Scientist: How does a small protein hold on to a surface that mixes exposed hydrophobic side chains with charged ones? The site is on a DNA-binding NtrC family response regulator from Aurantimonas, and we start from a 93-residue minibinder.

Target: MSSMLVEASVDFSGRSILIIEDEALIAMEMQEAIEAAGGTVIGPAPSVREAMALIDAGHAIDAAILDIRLSDGISIEVAQRLKSSGVPLIFVTGYDGWHMPGDLEDVPVHRKPNDPENVVRVLFDTWRRVRE

Starting binder: SSLRNIIIYYLKPGTDEWYVLQLELDEEGRIVIREGPADEPIERGEELKVFEPDDSIEEILDWVDEFERDRFPEKRRRRHRRLLRKLLKLLRQ

Co-folded model of the target and the binder:
């Protein structure tokens, strides 16, 4: 059996990933999964305000994972800011049904609960696609 | 911001309904565990268990692991136990 390595191994070595998530357990799971892939985590930011502060601080952000609903509001504006800066991103949320603005229609939305390794793979595939 | 509670999302077994389990430290130092639908205020949720301040973190983890048995696969439950131990220590500080 030669199960082809048709999927590239997830590898974020040298990359900085922003996590925007207000639930501590979920944030820790995502952080561990990113770090296991060799990445560095910016955040986790538990709020729109803290997410914007991290972006304004001038961190080099290579990709981002965002929950849509946060303690102080909806992360759509943060996502738009990141996307306009060329940062690949995905949403991970407990709900569907938000109307995405046209500039975010192509952003993957992943449901909770989920295996953090799957979330990180979706992010990696998204990041690679943008770089192609 | 200070850790005030711990939230676990899950699909109610056999349904497409999202539920939340909350572990919250109250004013008396107890850990109060509630569950409820994810789209409702957890304050209206059902109280499932209360742990006293001198109950061990391991007792709380044992309860949560049993609760999770039909909600998460074993690998995820082991990760949860490891991470929840850290979070419960922070919560009780």
């Amino acid at each position: 059996m030669s199960s082809m390595l048709v999927e590239a191994s997830v590898d974020f070595s040298g990359r900085s990933i922003l996590i925007i998530e207000d639930e501590a357990l979920i944030a820790m799971e995502m952080q561990e999964a990113i770090e296991a892939a060799g990445g560095t985590v910016i955040g986790p930011a538990p709020s729109v305000r803290e997410a914007m502060a991290l972006i304004d601080a001038g961190h080099a952000i290579d990709a981002a994972i965002l929950d849509i609903r946060l303690s102080d509001g909806i992360s759509i504006e943060v996502a738009q800011r990141l996307k306009s800066s060329g940062v690949p991103l995905i949403f991970v949320t407990g709900y569907d049904g938000w109307h995405m603005p046209g500039d975010l229609e192509d952003v993957p939305v992943h449901r909770k609960p989920n295996d953090p390794e799957n979330v990180v793979r979706v992010l990696f595939d998204t990041w690679r696609r943008v770089r192609e | 911001s200070s850790l005030r509670n711990i939230i676990i999302y899950y699909l109610k077994p056999g349904t497409d309904e999202w539920y939340v389990l909350q572990l919250e430290l109250d004013e008396e130092g107890r850990i109060v565990i509630r569950e409820g639908p994810a789209d409702e205020p957890i304050e209206r949720g059902e109280e499932l268990k209360v742990f006293e301040p001198d109950d061990s973190i391991e007792e709380i983890l044992d309860w949560v692991d049993e609760f999770e048995r039909d909600r998460f696969p074993e690998k995820r439950r082991r990760r949860h136990r490891r991470l929840l131990r850290k979070l419960l220590k922070l919560l009780r500080q």

Colleague: The target's helical face puts A24, L25, I26 and M28 beside acidic E29 and E32. Nearby are E23, R111, K112 and P113, along with P116 and E117. The binder meets this surface with its second helix and first two strands. All structures and outcomes here are model predictions, and experiments might show otherwise.

Scientist: Is binding preserved with A to K at position 38 and R to D at position 44 of the binder?

Colleague: Yes, predicted binding is essentially preserved. Neither loop residue engages the target beforehand. K38 now rests against the target's P113 but approaches the similarly charged R111, while D44 stays clear. The binder's H80 loses contact with target L25. Gains and costs may cancel, and the starting design remains the current lead.

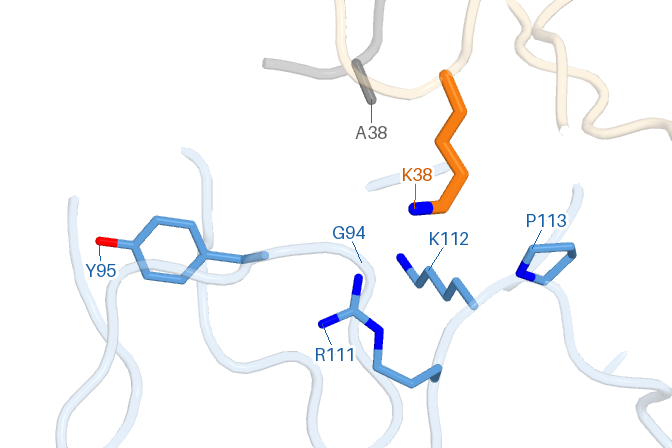
A to K at position 38 near target R111, K112 and P113, with the old side chain gray, the new one orange and target residues blue. The close-ups each come from a single predicted structure, whose polar contacts are dashed; only those that persist from model to model count as bonds in the text.

Scientist: Is the binder improved by R to Y at position 34 and L to R at position 83?

Colleague: It appears not; predicted binding worsens sharply, and the mutant has no reliable placement on the target. R34, in the third strand, is away from the interface, but L83 in the second helix nestles against target L25, M28 and E29. Putting a charge on that largely hydrophobic patch is the likelier problem.

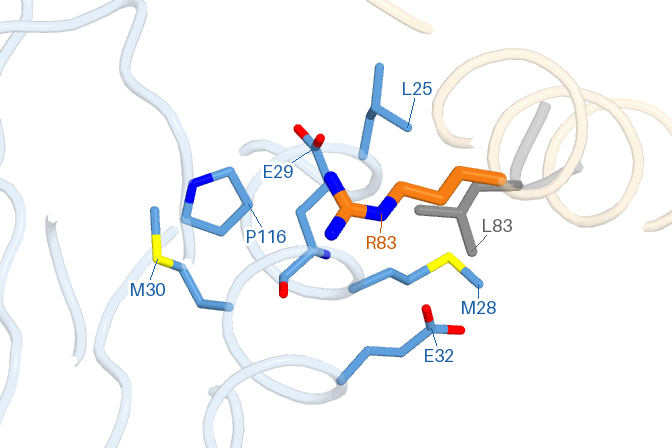
L to R at position 83 near target L25, M28 and E29, overlaid on the earlier design's pose.

Scientist: With R to Q at position 76, L to I at position 83 and L to Y at position 87, would the complex be more or less stable?

Colleague: Much less stable, by prediction, with no dependable pose. In the lead, R76 forms a salt bridge with target E29 and a hydrogen bond to the N114 backbone, while L87 covers target A24, L25 and M28. Removing the charge or reshaping either leucine could be responsible.

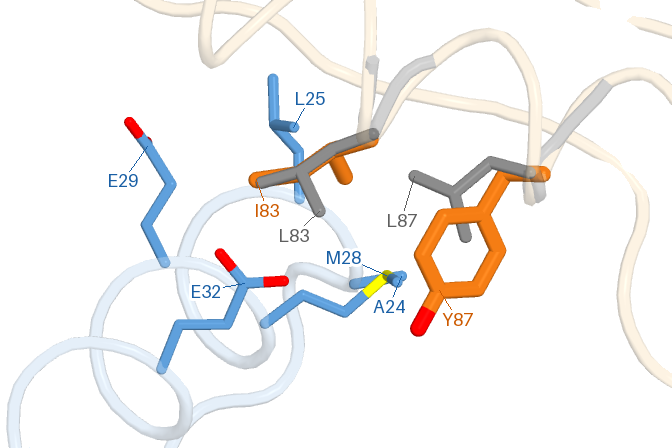
L to I at position 83 and L to Y at position 87 near target A24, L25 and M28, overlaid on the earlier design's pose.

Scientist: Are F to I at position 72 and L to M at position 91 predicted to strengthen or weaken binding?

Colleague: They're predicted to strengthen it, and this mutant becomes the current lead. The contacts don't explain why. Loop residue F72 lies against target P113, whereas I72 doesn't, and position 91 is off the interface either way. Salt bridges from binder R76 to target E29 and binder R79 to target E117 also disappear.

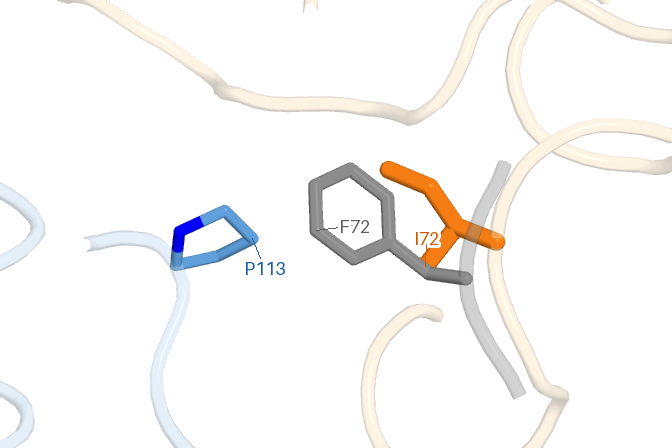
F to I at position 72 beside target P113.

Scientist: Take I to L at position 8, Y to D at position 9 and R to K at position 76. Is that a poorer binder than the current lead?

Colleague: Yes, it's predicted to be far poorer. In the first strand, L8 keeps the contact with target L25. But Y9 hydrogen-bonds to target E23 and lies against I26, K112 and P113, and D9 keeps only P113. K76 loses a faint touch on P113, and binder H80 loses its hydrogen bond to target E29. I suspect the short, acidic D9 most.

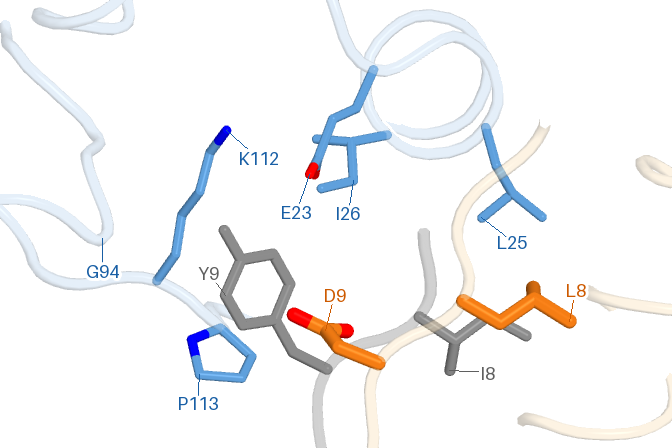
Y to D at position 9 and I to L at position 8 near target E23, L25, I26 and P113.

Scientist: L to Y at position 3, I to H at position 6 and L to G at position 83: keep or toss?

Colleague: Toss; predicted binding falls steeply, and the pose is uncertain. L3 and I6 only graze target A24 and L25, respectively. Glycine at 83 removes a central side chain and tends to destabilize helices, so it's the more plausible cause.

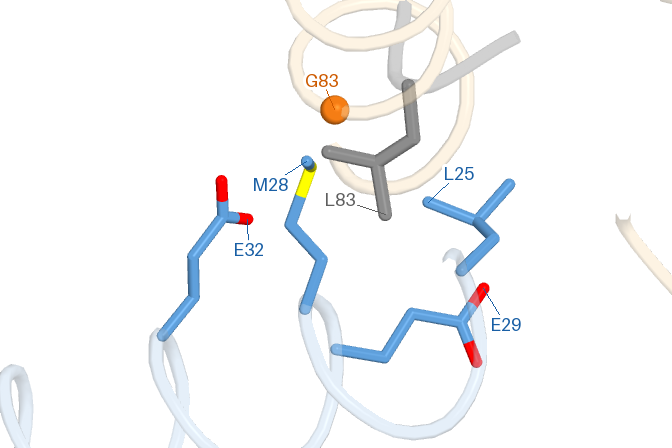
L to G at position 83 facing target L25, M28 and E29.

Scientist: Does binding survive L to M at position 3, R to K at position 79 and L to F at position 83?

Colleague: No, the prediction is that it's greatly reduced. M3 still skims target A24, and F83 keeps leucine's contacts and adds target E32. In the second helix, R79 lies along target E29 and P116 and pairs with E29's charge; K79 pairs with E32 instead. Binder R76 regains its E29 bridge. Arginine's reach or leucine's shape may matter, but we can't separate them.

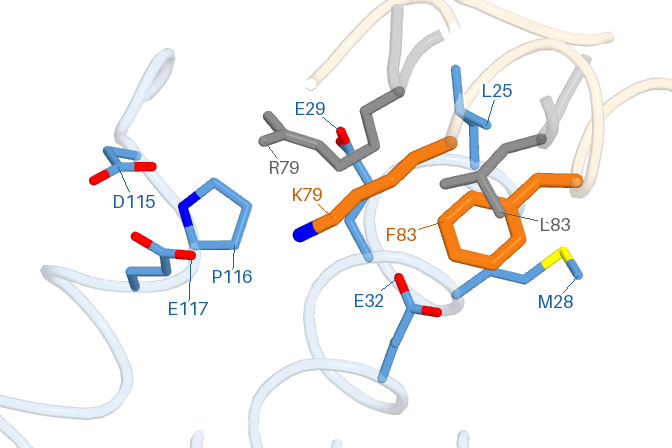
L to F at position 83 and R to K at position 79 near target M28, E29, E32 and P116.

Scientist: Do Y to W at position 9 and R to N at position 79 improve the binder?

Colleague: It appears not; modelled binding is far worse. W9 keeps the hydrogen bond to target E23 and the contacts with K112 and P113, trading I26 for G94. Short, neutral N79 no longer engages the target, though binder R76 again bridges to E29. Losing R79 seems the greater cost, but tryptophan isn't cleared.

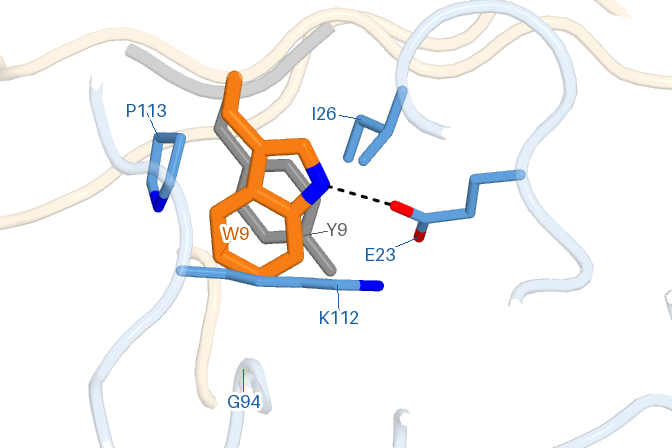
Y to W at position 9 among target E23, I26, G94, K112 and P113.

Scientist: Would R to H at position 82 and L to R at position 87 make the complex more or less stable?

Colleague: Much less stable in the model, which can't settle on a pose. R82 forms a salt bridge with target E32 that a shorter, mostly neutral histidine is unlikely to match. Arginine at 87 would bring charge to the target's nonpolar A24, L25 and M28. Either could hurt.

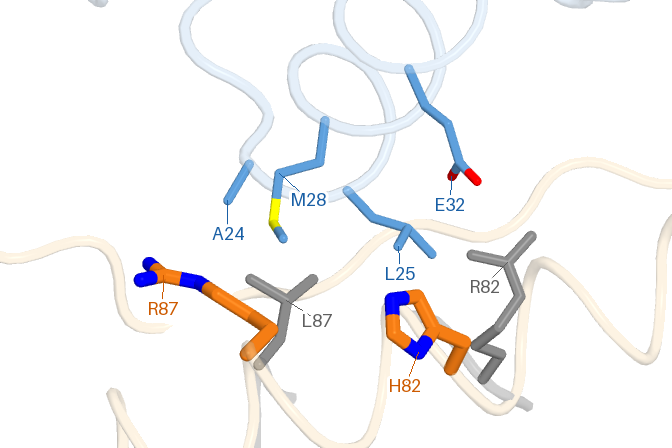
L to R at position 87 and R to H at position 82 near target A24, L25, M28 and E32.

Scientist: Should K to A at position 86 and L to G at position 87 strengthen or weaken binding?

Colleague: They're predicted to weaken it greatly, with no trustworthy pose. In the lead, both K86 and L87 lean on target M28. Trimming them would probably uncover that hydrophobic patch, and glycine may loosen the helix.

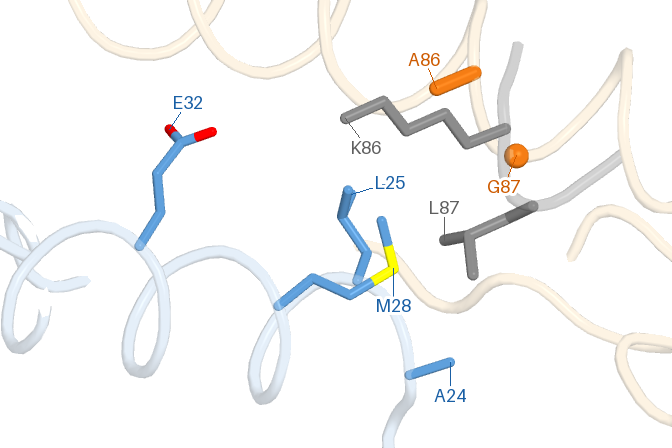
L to G at position 87 and K to A at position 86 near target A24, L25 and M28.

Scientist: Is a mutant with K to G at position 86 and L to D at position 87 poorer than the current lead?

Colleague: Yes, a far poorer predicted binder, whose placement is unclear. Glycine can't supply K86's contact with target M28, and aspartate would have to shed water to occupy L87's nonpolar niche. Both changes look costly.

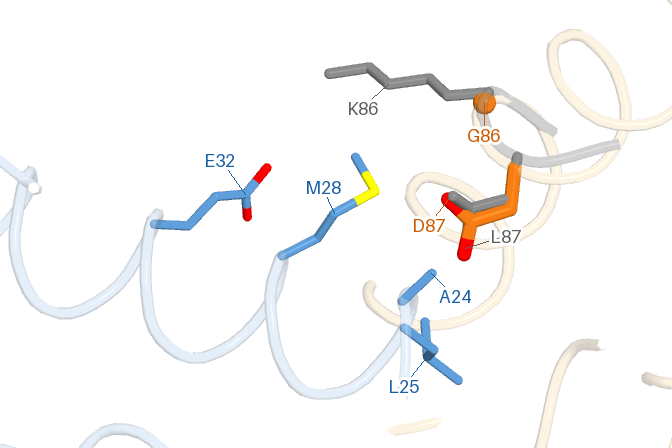
L to D at position 87 and K to G at position 86 near target A24, L25 and M28, overlaid on the earlier design's pose.

Scientist: R to S at position 79 and L to T at position 83: keep or toss?

Colleague: Toss; computed binding drops heavily, and no convincing pose emerges. Serine lacks the length and charge that R79 uses against target E29. Threonine is smaller and more polar than L83, so it probably covers target L25 and M28 poorly.

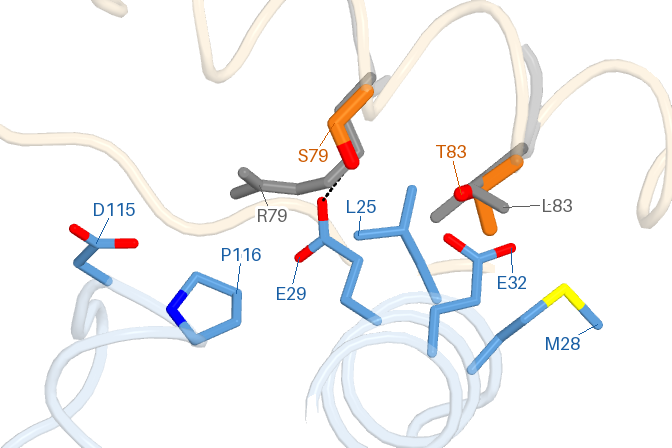
L to T at position 83 and R to S at position 79 near target L25, M28, E29 and P116.

Scientist: Is binding preserved with A to K at position 38 and L to M at position 90?

Colleague: Preserved and improved, by prediction, so this becomes the current lead. K38 again adds contact with target P113 while sitting near R111. Position 90, in the second helix, is off the interface before and after. The earlier K38 mutant had a different partner substitution and background and was neutral, so lysine alone can't take the credit.

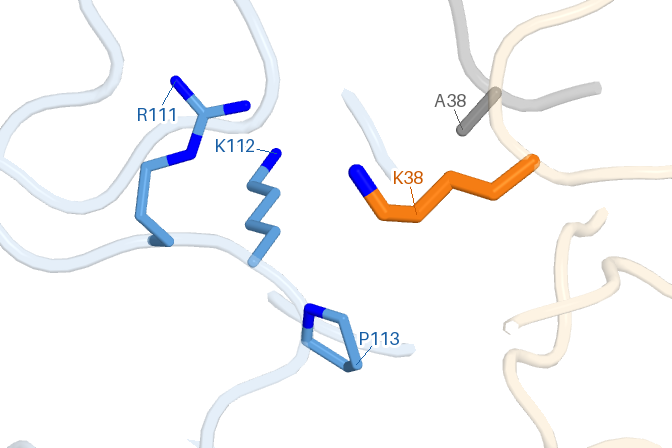
A to K at position 38 beside target R111, K112 and P113.

Scientist: Is the binder improved by Y to F at position 10, Y to F at position 19 and R to K at position 76?

Colleague: It appears so; predicted binding improves, and all three enter the current lead. Neither strand position engages the target, with or without its hydroxyl. R76 has no lasting contact by now, and K76 only brushes target E29. The contacts offer little explanation.

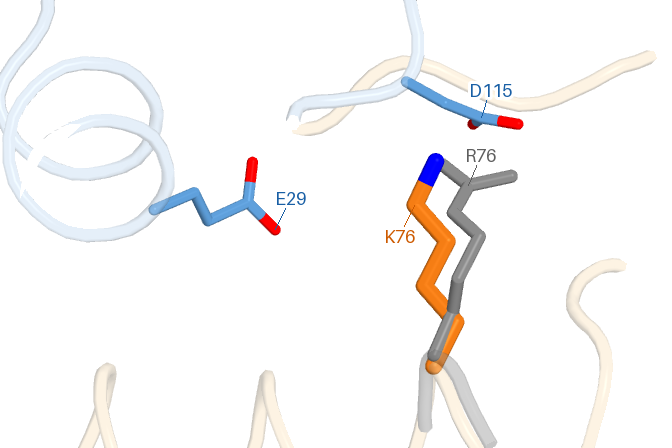
R to K at position 76 near target E29 and D115.

Scientist: With R to N at position 79, R to H at position 82 and L to R at position 87, is the complex more or less stable?

Colleague: Far less stable, as modelled, and without a reliable pose. In this lead, R79 bridges to target E29 and E117, and R82 to E32. The mutant removes those arginines and puts a charge in L87's hydrophobic spot, so the blame may be shared.

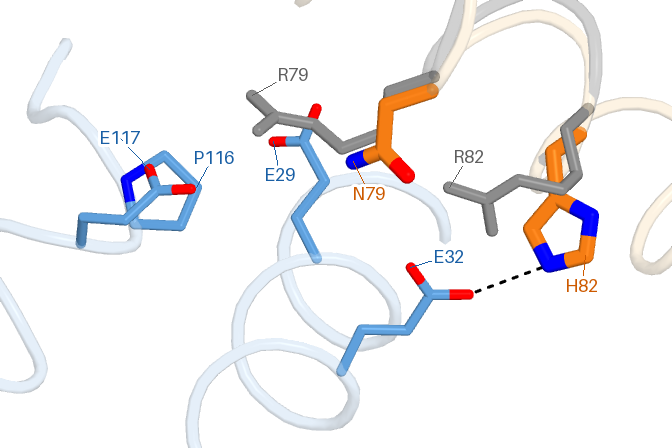
R to N at position 79 and R to H at position 82 near target E29, E32, P116 and E117.

Scientist: Are Y to N at position 9 and R to E at position 79 expected to strengthen or weaken binding?

Colleague: They're expected to weaken it greatly. N9 still hydrogen-bonds to target E23 but loses the ring's contacts with I26 and P113. E79 sets a negative charge beside target E29. Binder K38 leaves P113 and R111, and H80 loses its bond to E29. New salt bridges from binder K38, K76 and K86 to target E23, E29 and E32 apparently don't compensate.

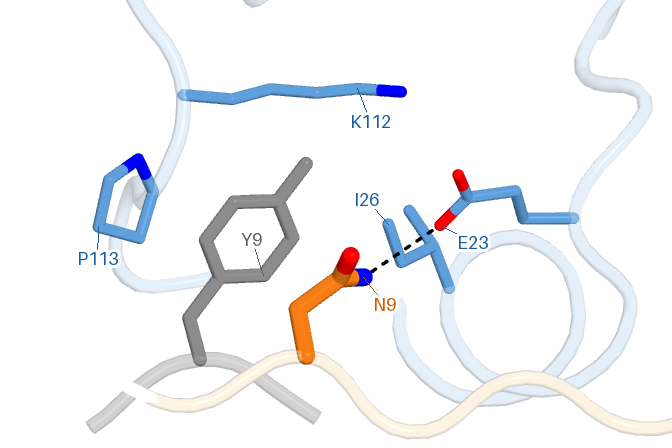
Y to N at position 9 near target E23, I26 and P113.

Scientist: Do Y to R at position 9 and W to E at position 18 give a poorer binder than the current lead?

Colleague: Yes, a poorer one by prediction. R9 forms a salt bridge with target E23, which binder I7 now touches too, but gives up I26 and P113. In the second strand, W18 rests on P113, whereas E18 merely grazes target K112. Binder K38 also leaves P113. Charge pairing seems an inadequate replacement for covering that proline.

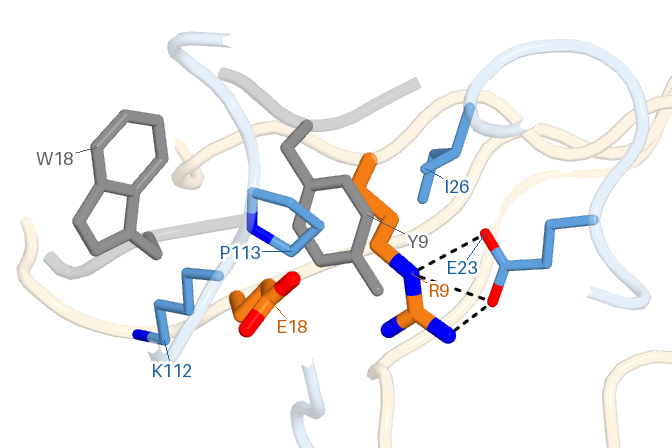
Y to R at position 9 and W to E at position 18 near target E23, I26, K112 and P113.

Scientist: S to M at position 1 and L to R at position 83: keep or toss?

Colleague: Toss; predicted binding is far worse, and the pose is unresolved. S1, at the chain's tip, has no regular contact, while L83 sits among target L25, M28, E29 and E32. Both mutants with arginine here fare badly, suggesting that the nearby acids can't make up for losing leucine's hydrophobic fit.

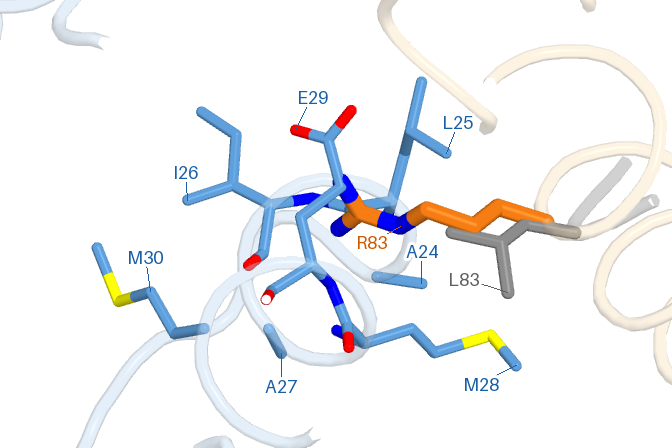
L to R at position 83 near target L25, M28 and E29, overlaid on the earlier design's pose.

Scientist: Which design is best overall?

Colleague: The current lead, carrying F10, F19, K38, I72, K76, M90 and M91. Its modelled interface is confident, and its predicted binding is far better than the starting design's.

Final binder: SSLRNIIIYFLKPGTDEWFVLQLELDEEGRIVIREGPKDEPIERGEELKVFEPDDSIEEILDWVDEFERDRIPEKKRRRHRRLLRKLLKMMRQ

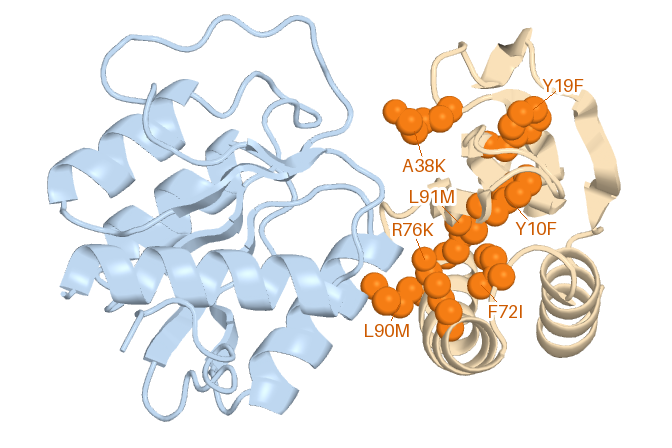
The whole final complex, with the target pale blue, the binder pale orange and side chains that differ from the start as orange spheres.

Scientist: So what does this target want from a binder?

Colleague: The predictions favor leucines at binder positions 83 and 87, covering target A24, L25 and M28, flanked by H80 and K86. They favor long, positive side chains alongside: R79 for target E29 and E117, and R82 for E32. On the strands, they favor Y9, which combines a hydrogen bond to target E23 with contact to I26 and P113, and an aromatic W18 against P113.

They disfavor charge or glycine at 83 and 87, short or acidic residues at 79, and trading the aromatic rings for polar side chains. Even mutants with other hydrophobic residues at 83 fare badly. Since substitutions always come in groups, each preference is an inference. The predicted gains come from changes at the edge of the interface or outside it, with those central residues left intact.